# Mutating a nanobody against a LIM zinc-binding domain

The target is a LIM zinc-binding domain-containing protein from Tylenchina: MFGTAQDPAIVDCAICEKRVEHADKFVVEKEIIHKDCFKCALCGTRLQVGFCAMELSLYNRYGPRWYCSLICAHQPQAVKEAKLKEMGISVRQPKTKKEN

The starting nanobody, numbered sequentially like the target: DVQLVESGGGSVQAGGSLRLSCAASGRTVSSLVMAWFRQAPGKEREFVVAILPSLGFPSYADSVKGRFTISVDNAKDTVYLQMNSLKPEDTAVYYCAAMLESNLGRLIFDYWGLGTQVTVSS

Co-folded model of the target and the binder:
């Protein structure tokens, strides 16, 4: 088989882009992530559904990034993006097959 | 255990300014999230502003944005609320509040001051 089909059991975390096993799987707003990746992208606090917000303006470039709703969600987009760059998070590429 | 003591309240004419202080003890403010709330007579307590002193990030309610400024003196474990362009609608008891940083994802303020009265006359 050339250019092999994606393994349908493999799902990558929308935050860290590493494989998510069933035991570690967490689904939020239709995104699949590791349970331990659900943290504020600015301050690092653990998040809970209902007390966080996604930065939609960064979604296409960095994937989903959530922020604590009280403080970090209200920071300028430029501050959020600067933190992602400081952490070494690259602009996301469209999901593609692994090269053969 | 965290104790919070507000000061600086008083009466001013509309358009005036006041500066509130909240002195914290028991923990350094750099380990907390610090906030101001207010409650007018017959109304529910309302969020005004919070700050994460470790990062210096503030978040303001829309009703006070551009008029109020929060600041932190980490050496004195004190936060300040500079209130400018005051309106009669700002009349309330202002409460200092704090939470542990770990509670940011749950919005639970564990520590509260007794409040300071602010009265803005027409």
């Amino acid at each position: 088989m050339f250019g092999t089909a994606q393994d349908p059991a493999i799902v990558d975390c929308a935050i860290c882009e590493k494989r998510v096993e069933h035991a570690d799987k967490f689904v939020v707003e239709k995104e699949i992530i590791h349970k331990d990746c659900f943290k504020c992208a600015l301050c690092g606090t653990r998040l809970q559904v209902g007390f966080c917000a996604m930065e939609l303006s960064l979604y296409n470039r960095y994937g989903p990034r959530w922020y604590c709703s009280l403080i970090c969600a209200h920071q300028p987009q430029a501050v959020k993006e600067a933190k992602l760059k400081e952490m070494g998070i690259s602009v996301r590429q469209p999901k593609t097959k692994k090269e053969n | 255990d965290v104790q919070l003591v507000e000061s600086g309240g008083g009466s001013v004419q509309a358009g005036g300014s006041l500066r509130l202080s909240c002195a914290a003890s028991g923990r350094t403010v750099s380990s907390l999230v610090m906030a101001w709330f207010r409650q007018a007579p017959g109304k529910e307590r309302e969020f005004v502003v919070a700050i994460l002193p470790s990062l210096g990030f503030p978040s303001y309610a829309d009703s006070v944005k551009g008029r109020f400024t929060i600041s932190v003196d980490n050496a004195k474990d004190t936060v300040y609320l500079q209130m400018n362009s005051l309106k009669p609608e700002d009349t309330a008891v202002y409460y200092c509040a704090a939470m542990l940083e770990s509670n940011l994802g749950r919005l639970i303020f564990d520590y509260w001051g007794l409040g300071t009265q602010v009265t803005v006359s027409s």

Every structure here is a computer model, and every binding outcome is a prediction drawn from those models, not a measurement.

1. Carrying L104N and L107T in CDR3, the nanobody probably binds far more weakly than the starting design, our current lead. Its L104 rests against the target's T45, C68, L70 and I71, and its L107 against F51 and L70. With polar residues at both positions, the model finds no reliable pose, plausibly because this largely greasy surface offers them few hydrogen-bond partners.

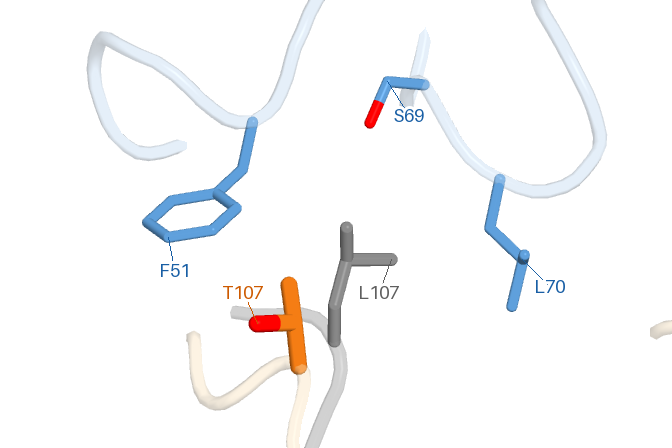
L107T overlaid on the earlier pose near F51, S69 and L70, with the old side chain gray, the new one orange and target residues blue. Dashes in these pictures mark polar contacts in a single prediction; the text counts only contacts that most of the models share.

2. L52I and S59F in CDR2, with E101Y and L104K in CDR3: a probable large loss of binding. No convincing complex forms. In the lead, L52 touches the target's C43 and I71, S59 hydrogen-bonds to the backbone of target L70, and E101's backbone bonds to target T45. Phenylalanine lacks serine's hydroxyl and lysine brings charge to a nonpolar patch, so there are several suspects.

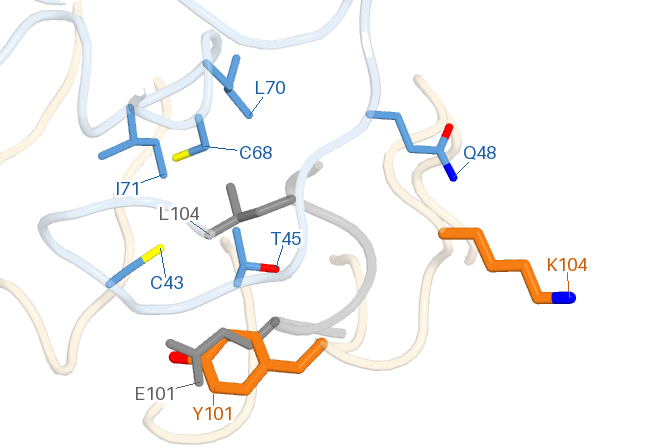
L104K and E101Y overlaid on the earlier pose near target C43, T45, L70 and I71.

3. With V33S in CDR1, A50I and P58F in CDR2, and S102I in CDR3, predicted binding is about unchanged, so the lead stays. S33 remains peripheral, I50 covers the target's L70 and I71 as alanine did, and F58 keeps the backbone hydrogen bond to Q75. The binder gains backbone bonds from I102 and G105 to target T45, and its F57 reaches C72. But its L52 loses I71 and its L104 loses L70, so the changes may cancel.

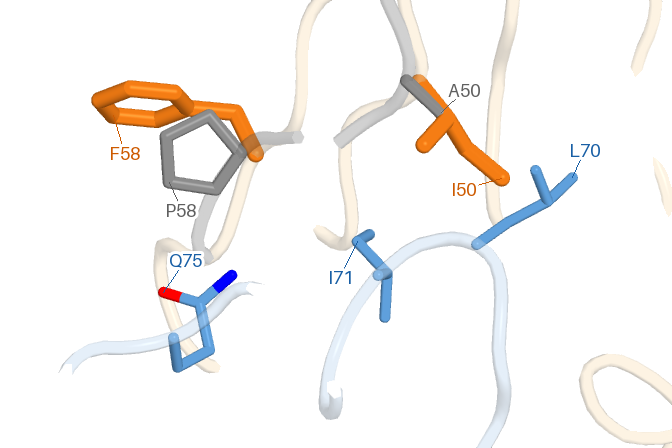
A50I and P58F beside target L70, I71 and Q75.

4. Applied to CDR3, R106E and I108L are predicted to be roughly neutral, and neither is kept. The binder's R106 lies against the target's Q48, which glutamate only grazes. Position 108 has no lasting contact either way. Tolerating a charge reversal suggests that the arginine contributes little.

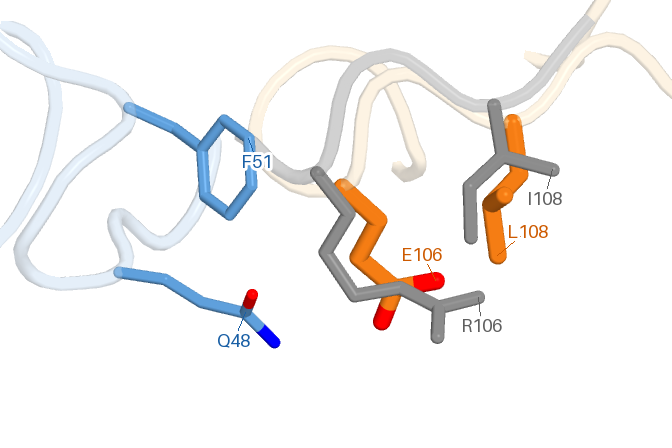
R106E and I108L near target Q48 and F51.

5. Carrying S102G and L104W in CDR3, the nanobody is probably a weaker binder than the current lead, and its pose becomes uncertain. S102 only brushes the target's T45, while L104 sits among T45, C68, L70 and I71. Tryptophan is hydrophobic but may be too large for that space, and glycine may loosen the loop.

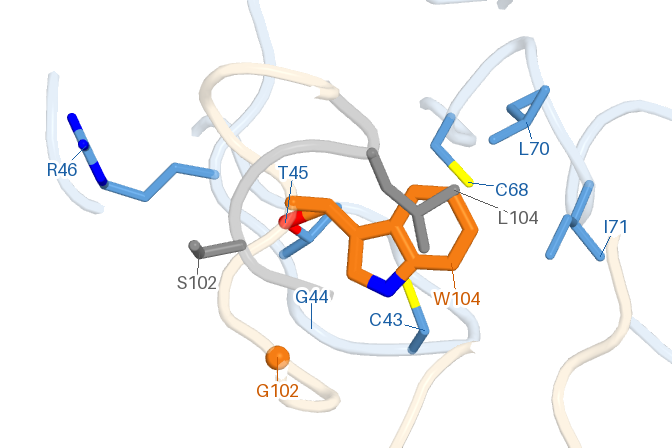
L104W and S102G near target T45, C68, L70 and I71.

6. I51R and P58T in CDR2: a probable improvement, and this design becomes the current lead. Position 51 still just skims the target's I71, and position 58 still bonds to Q75 through its backbone. These contacts don't explain the gain, and we can't divide the credit between the mutations.

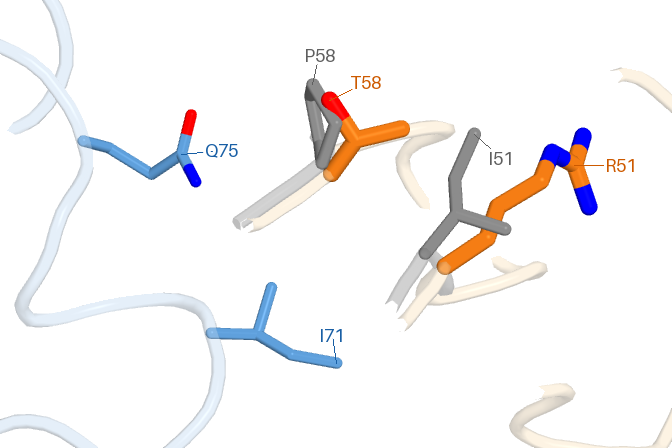
P58T and I51R beside target I71 and Q75.

7. G105M and R106V in CDR3 bring a steep predicted drop from the current lead. Binder G105's backbone bond to the target's T45 and R106's contact with Q48 give way to an unresolved pose. Since position 106 has already tolerated glutamate, suspicion leans toward 105, where having no side chain may let the loop approach closely.

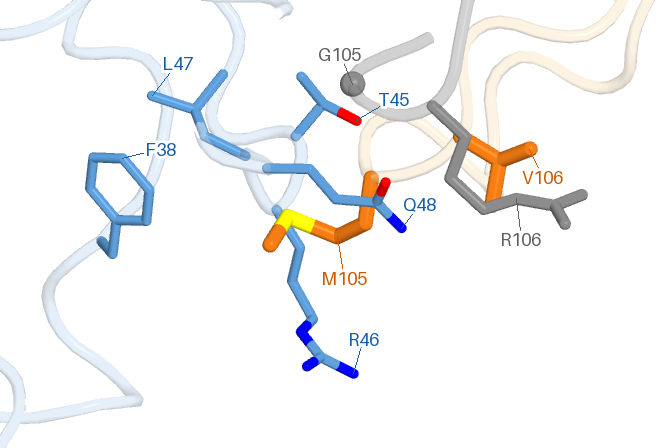
G105M and R106V overlaid on the earlier pose near target T45, R46, L47 and Q48.

8. Together, V33T in CDR1 and A50P, L55D and T58L in CDR2 are predicted to be very damaging. The model cannot place the binder with confidence. V33 and T58 have been adaptable positions so far, with a faint touch on target I71 and a backbone bond to Q75, respectively. Proline could distort the stretch where A50 meets target L70 and I71, and aspartate puts a charge where L55 covers target C43.

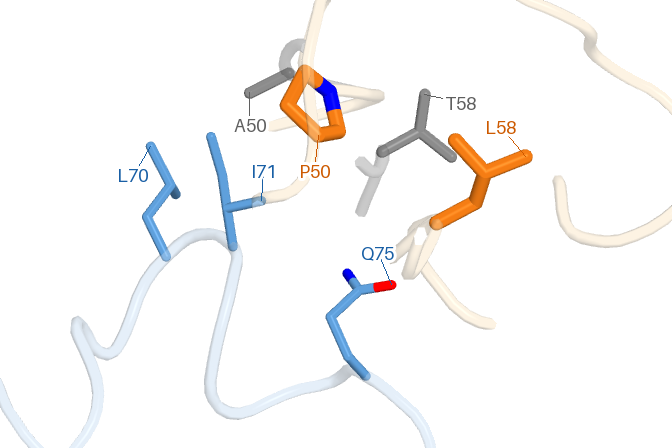
A50P and T58L overlaid on the earlier pose near target L70, I71 and Q75.

9. Carrying L55H and F57M in CDR2, plus L104Y and G105L in CDR3, the nanobody probably binds much more weakly. No dependable pose emerges. The lead's F57 spreads its ring across the target's L42, C72, Q75 and V79, next to L55 on C43. Flexible methionine may cover that surface poorly, while extra bulk at 104 and 105 may crowd the target around T45.

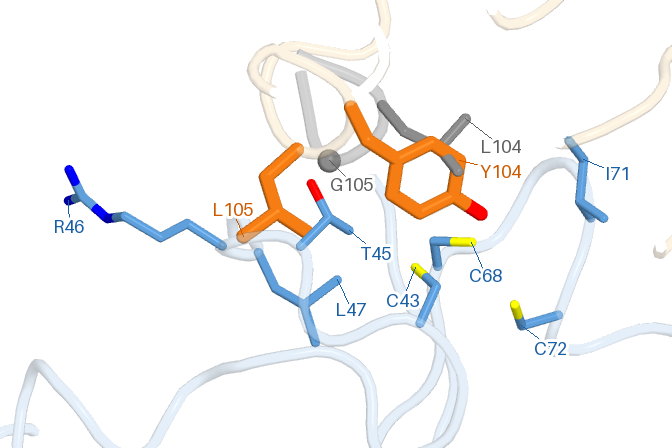
L104Y and G105L overlaid on the earlier pose near target C43, T45, C68 and I71.

10. L55W, F57E and T58H in CDR2, with F109D in CDR3: a probable severe impairment. The binder has no settled position. Besides altering the residues that meet target C43 and Q75, this design replaces the rings on target L42 (F57) and L70 (F109) with acids. Burying those charges against leucines would likely be costly.

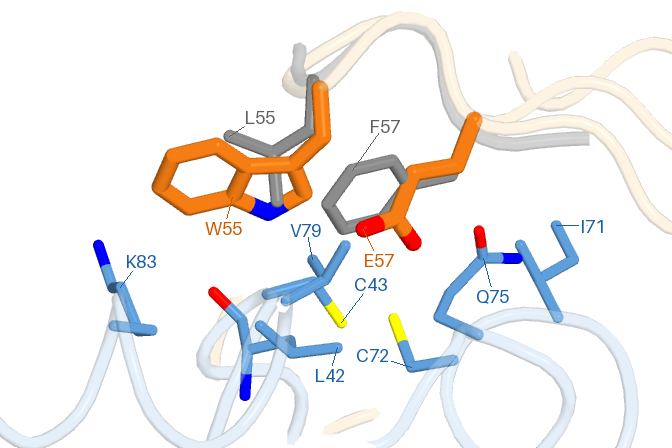
L55W and F57E overlaid on the earlier pose near target L42, C43, Q75 and V79.

11. P53V and F57Y in CDR2 improve predicted binding, giving a new lead. Position 53 makes no consistent contact before or after. Tyrosine keeps an aromatic ring on the target's L42, C72 and Q75 but gives up V79, and binder L52 slips off I71. The contacts offer no explanation, though the added hydroxyl or a loop freed from proline could be helping.

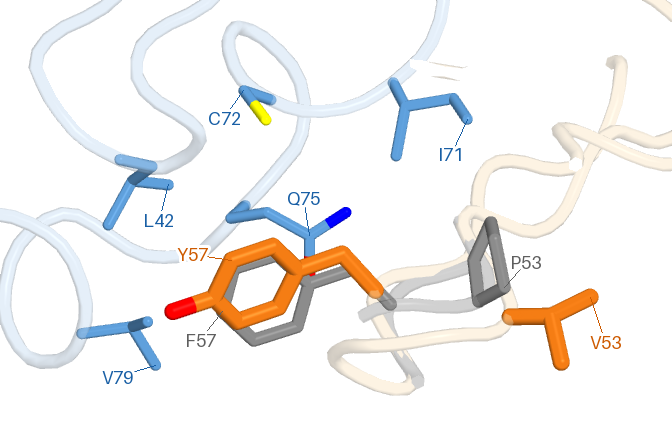
F57Y and P53V near target L42, C72, Q75 and V79.

12. Applied to CDR2, L52F and S59G are predicted to be strongly detrimental, leaving no credible pose. Phenylalanine may not fit where L52 meets the target's C43. Glycine removes the side chain that hydrogen-bonds to target L70's backbone and lies against I71 and H74. Either could account for the loss.

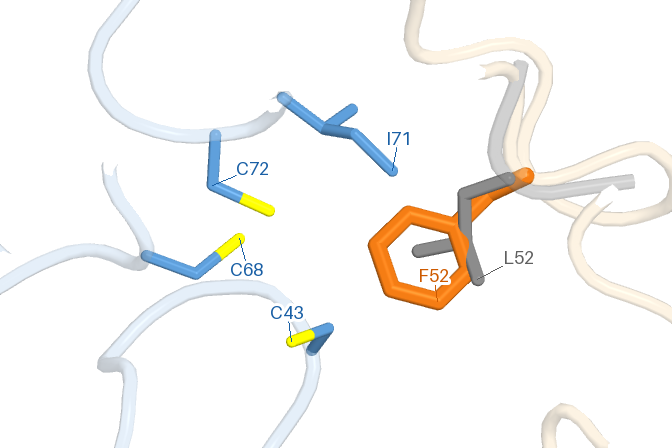
L52F near target C43, C68, I71 and C72.

13. Carrying Y57Q in CDR2 and E101W, S102R and L107F in CDR3, the nanobody is probably far weaker than the current lead. Its placement is again uncertain. Glutamine removes the ring from the target's L42, C72 and Q75. Larger residues also arrive beside target T45, which the lead's E101 grazes and S102's backbone now bonds to, and at L107's spot on F51 and L70. Lost packing and crowding are both plausible.

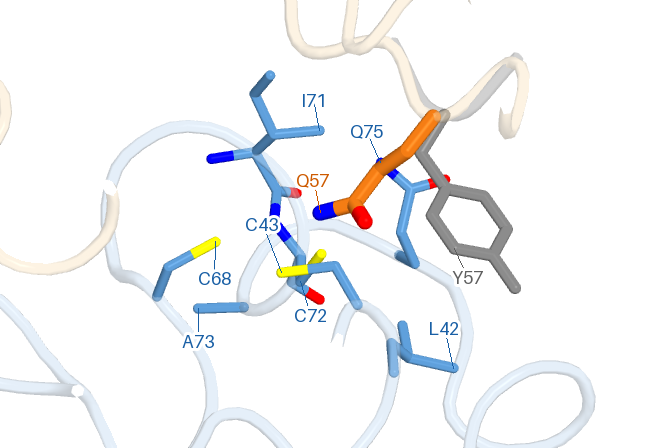
Y57Q overlaid on the earlier pose near target L42, C72 and Q75.

14. G105E and R106S in CDR3: a probable major setback. The model gives no trustworthy complex to replace the lead's contacts with target T45 and Q48. Methionine, leucine and now glutamate at 105 have each accompanied a large drop. That points to a need for glycine, although none was tried alone.

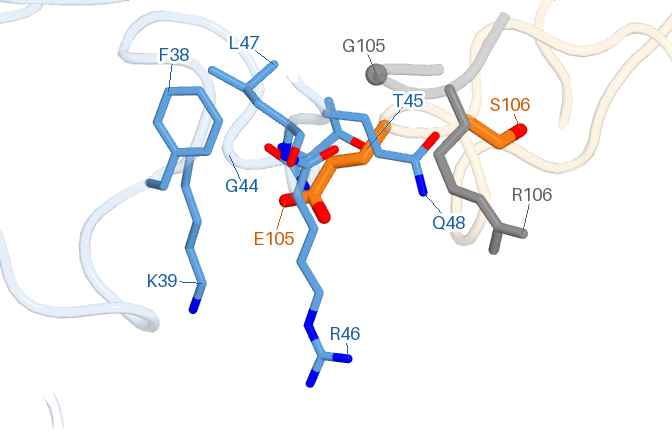
G105E and R106S overlaid on the earlier pose near target T45, R46, L47 and Q48.

15. With L55M in CDR2 and E101R in CDR3, predicted binding stays about level, and the lead is unchanged. Methionine, nonpolar and close to leucine in size, keeps the contact with the target's C43. R101 trades a faint touch on target T45 for a hydrogen bond to C43's backbone. An added bond need not bring a net gain.

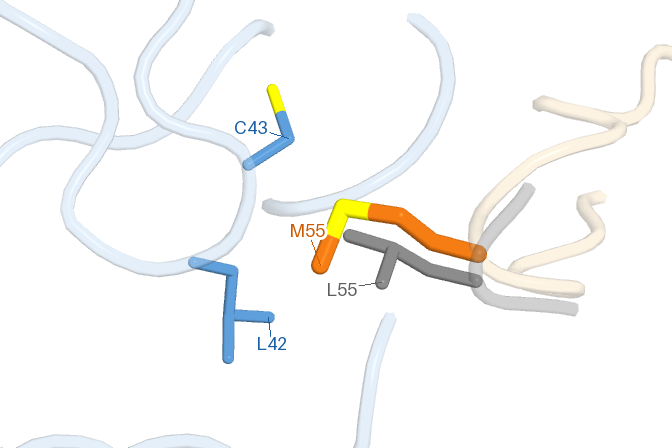
L55M beside target L42 and C43.

16. The combination of Y57F and S59E in CDR2 with L107F and F109K in CDR3 is predicted to harm binding badly. No clear pose survives. F57 served in earlier leads, so the others are likelier causes, and all three sit on the target's L70. Glutamate cannot donate serine's hydrogen bond, F107 adds bulk, and K109 puts charge where a ring was.

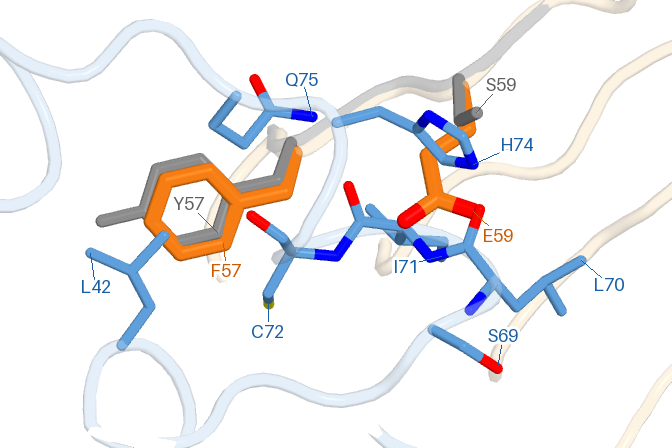
Y57F and S59E overlaid on the earlier pose near target L42, L70, H74 and Q75.

17. Carrying L55M in CDR2 and R106G, L107G and I108R in CDR3, the nanobody is probably a stronger binder, and it takes the lead. M55 stays on the target's C43, and R108 makes no stable contact. G106 only brushes target R46, Q48 and F51, and G107 gives up L70 and hardly meets F51. Meanwhile, binder G105 gains a backbone-to-backbone hydrogen bond with Q48. The glycines may let the loop bend into that bond, though no mutation is isolated here.

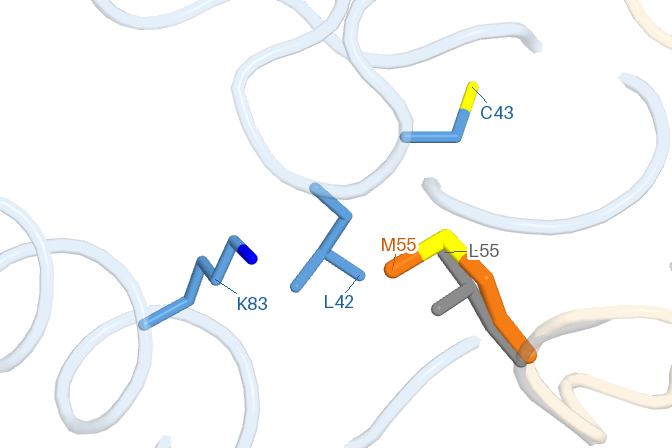
L55M beside target L42, C43 and K83.

18. T58G in CDR2 and G106V in CDR3: a probable impairment, so neither is kept. G58 preserves the backbone bond to the target's Q75, V106 lightly touches Q48 and F51, and binder L52 regains I71. However, G105 loses its bond with Q48. Branched valine may restrict the loop shape that bond needs, though extra flexibility at 58 could also matter.

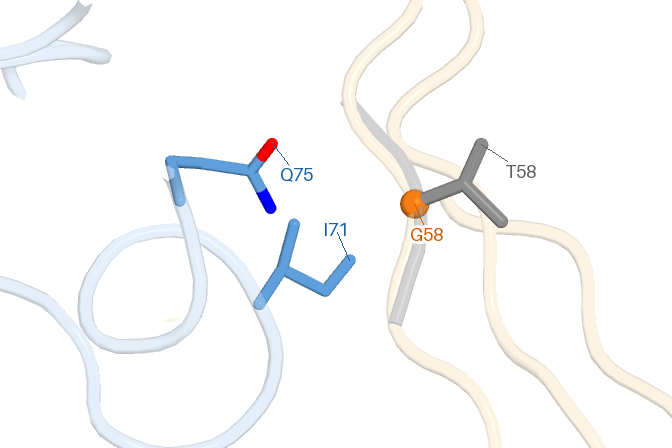
T58G beside target I71 and Q75.

The best design overall is design 17, which carries I51R, P53V, L55M, F57Y, P58T, R106G, L107G and I108R. It is predicted to bind far better than the start, with moderate confidence in the modeled interface.

Its sequence: DVQLVESGGGSVQAGGSLRLSCAASGRTVSSLVMAWFRQAPGKEREFVVARLVSMGYTSYADSVKGRFTISVDNAKDTVYLQMNSLKPEDTAVYYCAAMLESNLGGGRFDYWGLGTQVTVSS

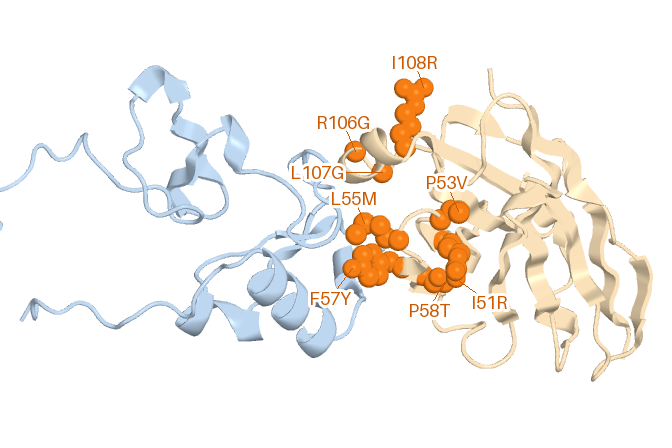
The whole final complex, with the target pale blue, the binder pale orange and side chains that differ from the start as orange spheres.

So what does this target want? The predictions favor nonpolar cover for its L70 and I71. The binder's A50 and L104 meet both, while framework F47 and CDR3's F109 add rings against L70. Leucine looks the best fit of those tried at 104. Around the target's L42, C43 and Q75, the models favor leucine at binder position 52, leucine or methionine at 55, and an aromatic ring at 57. Serine at 59 supplies a hydrogen bond to target L70's backbone.

Other contacts depend on the binder's backbone: T58 bonds to target Q75, S102 and G105 to T45, and G105 to Q48. The predictions favor glycine at 105, with further glycines at 106 and 107 in the best design. They argue against charge on the hydrophobic patches, larger rings at 52, 55 or 104, and replacing S59 or G105. Because every design changes several residues at once, these are patterns across designs, and the effect of any single mutation remains uncertain.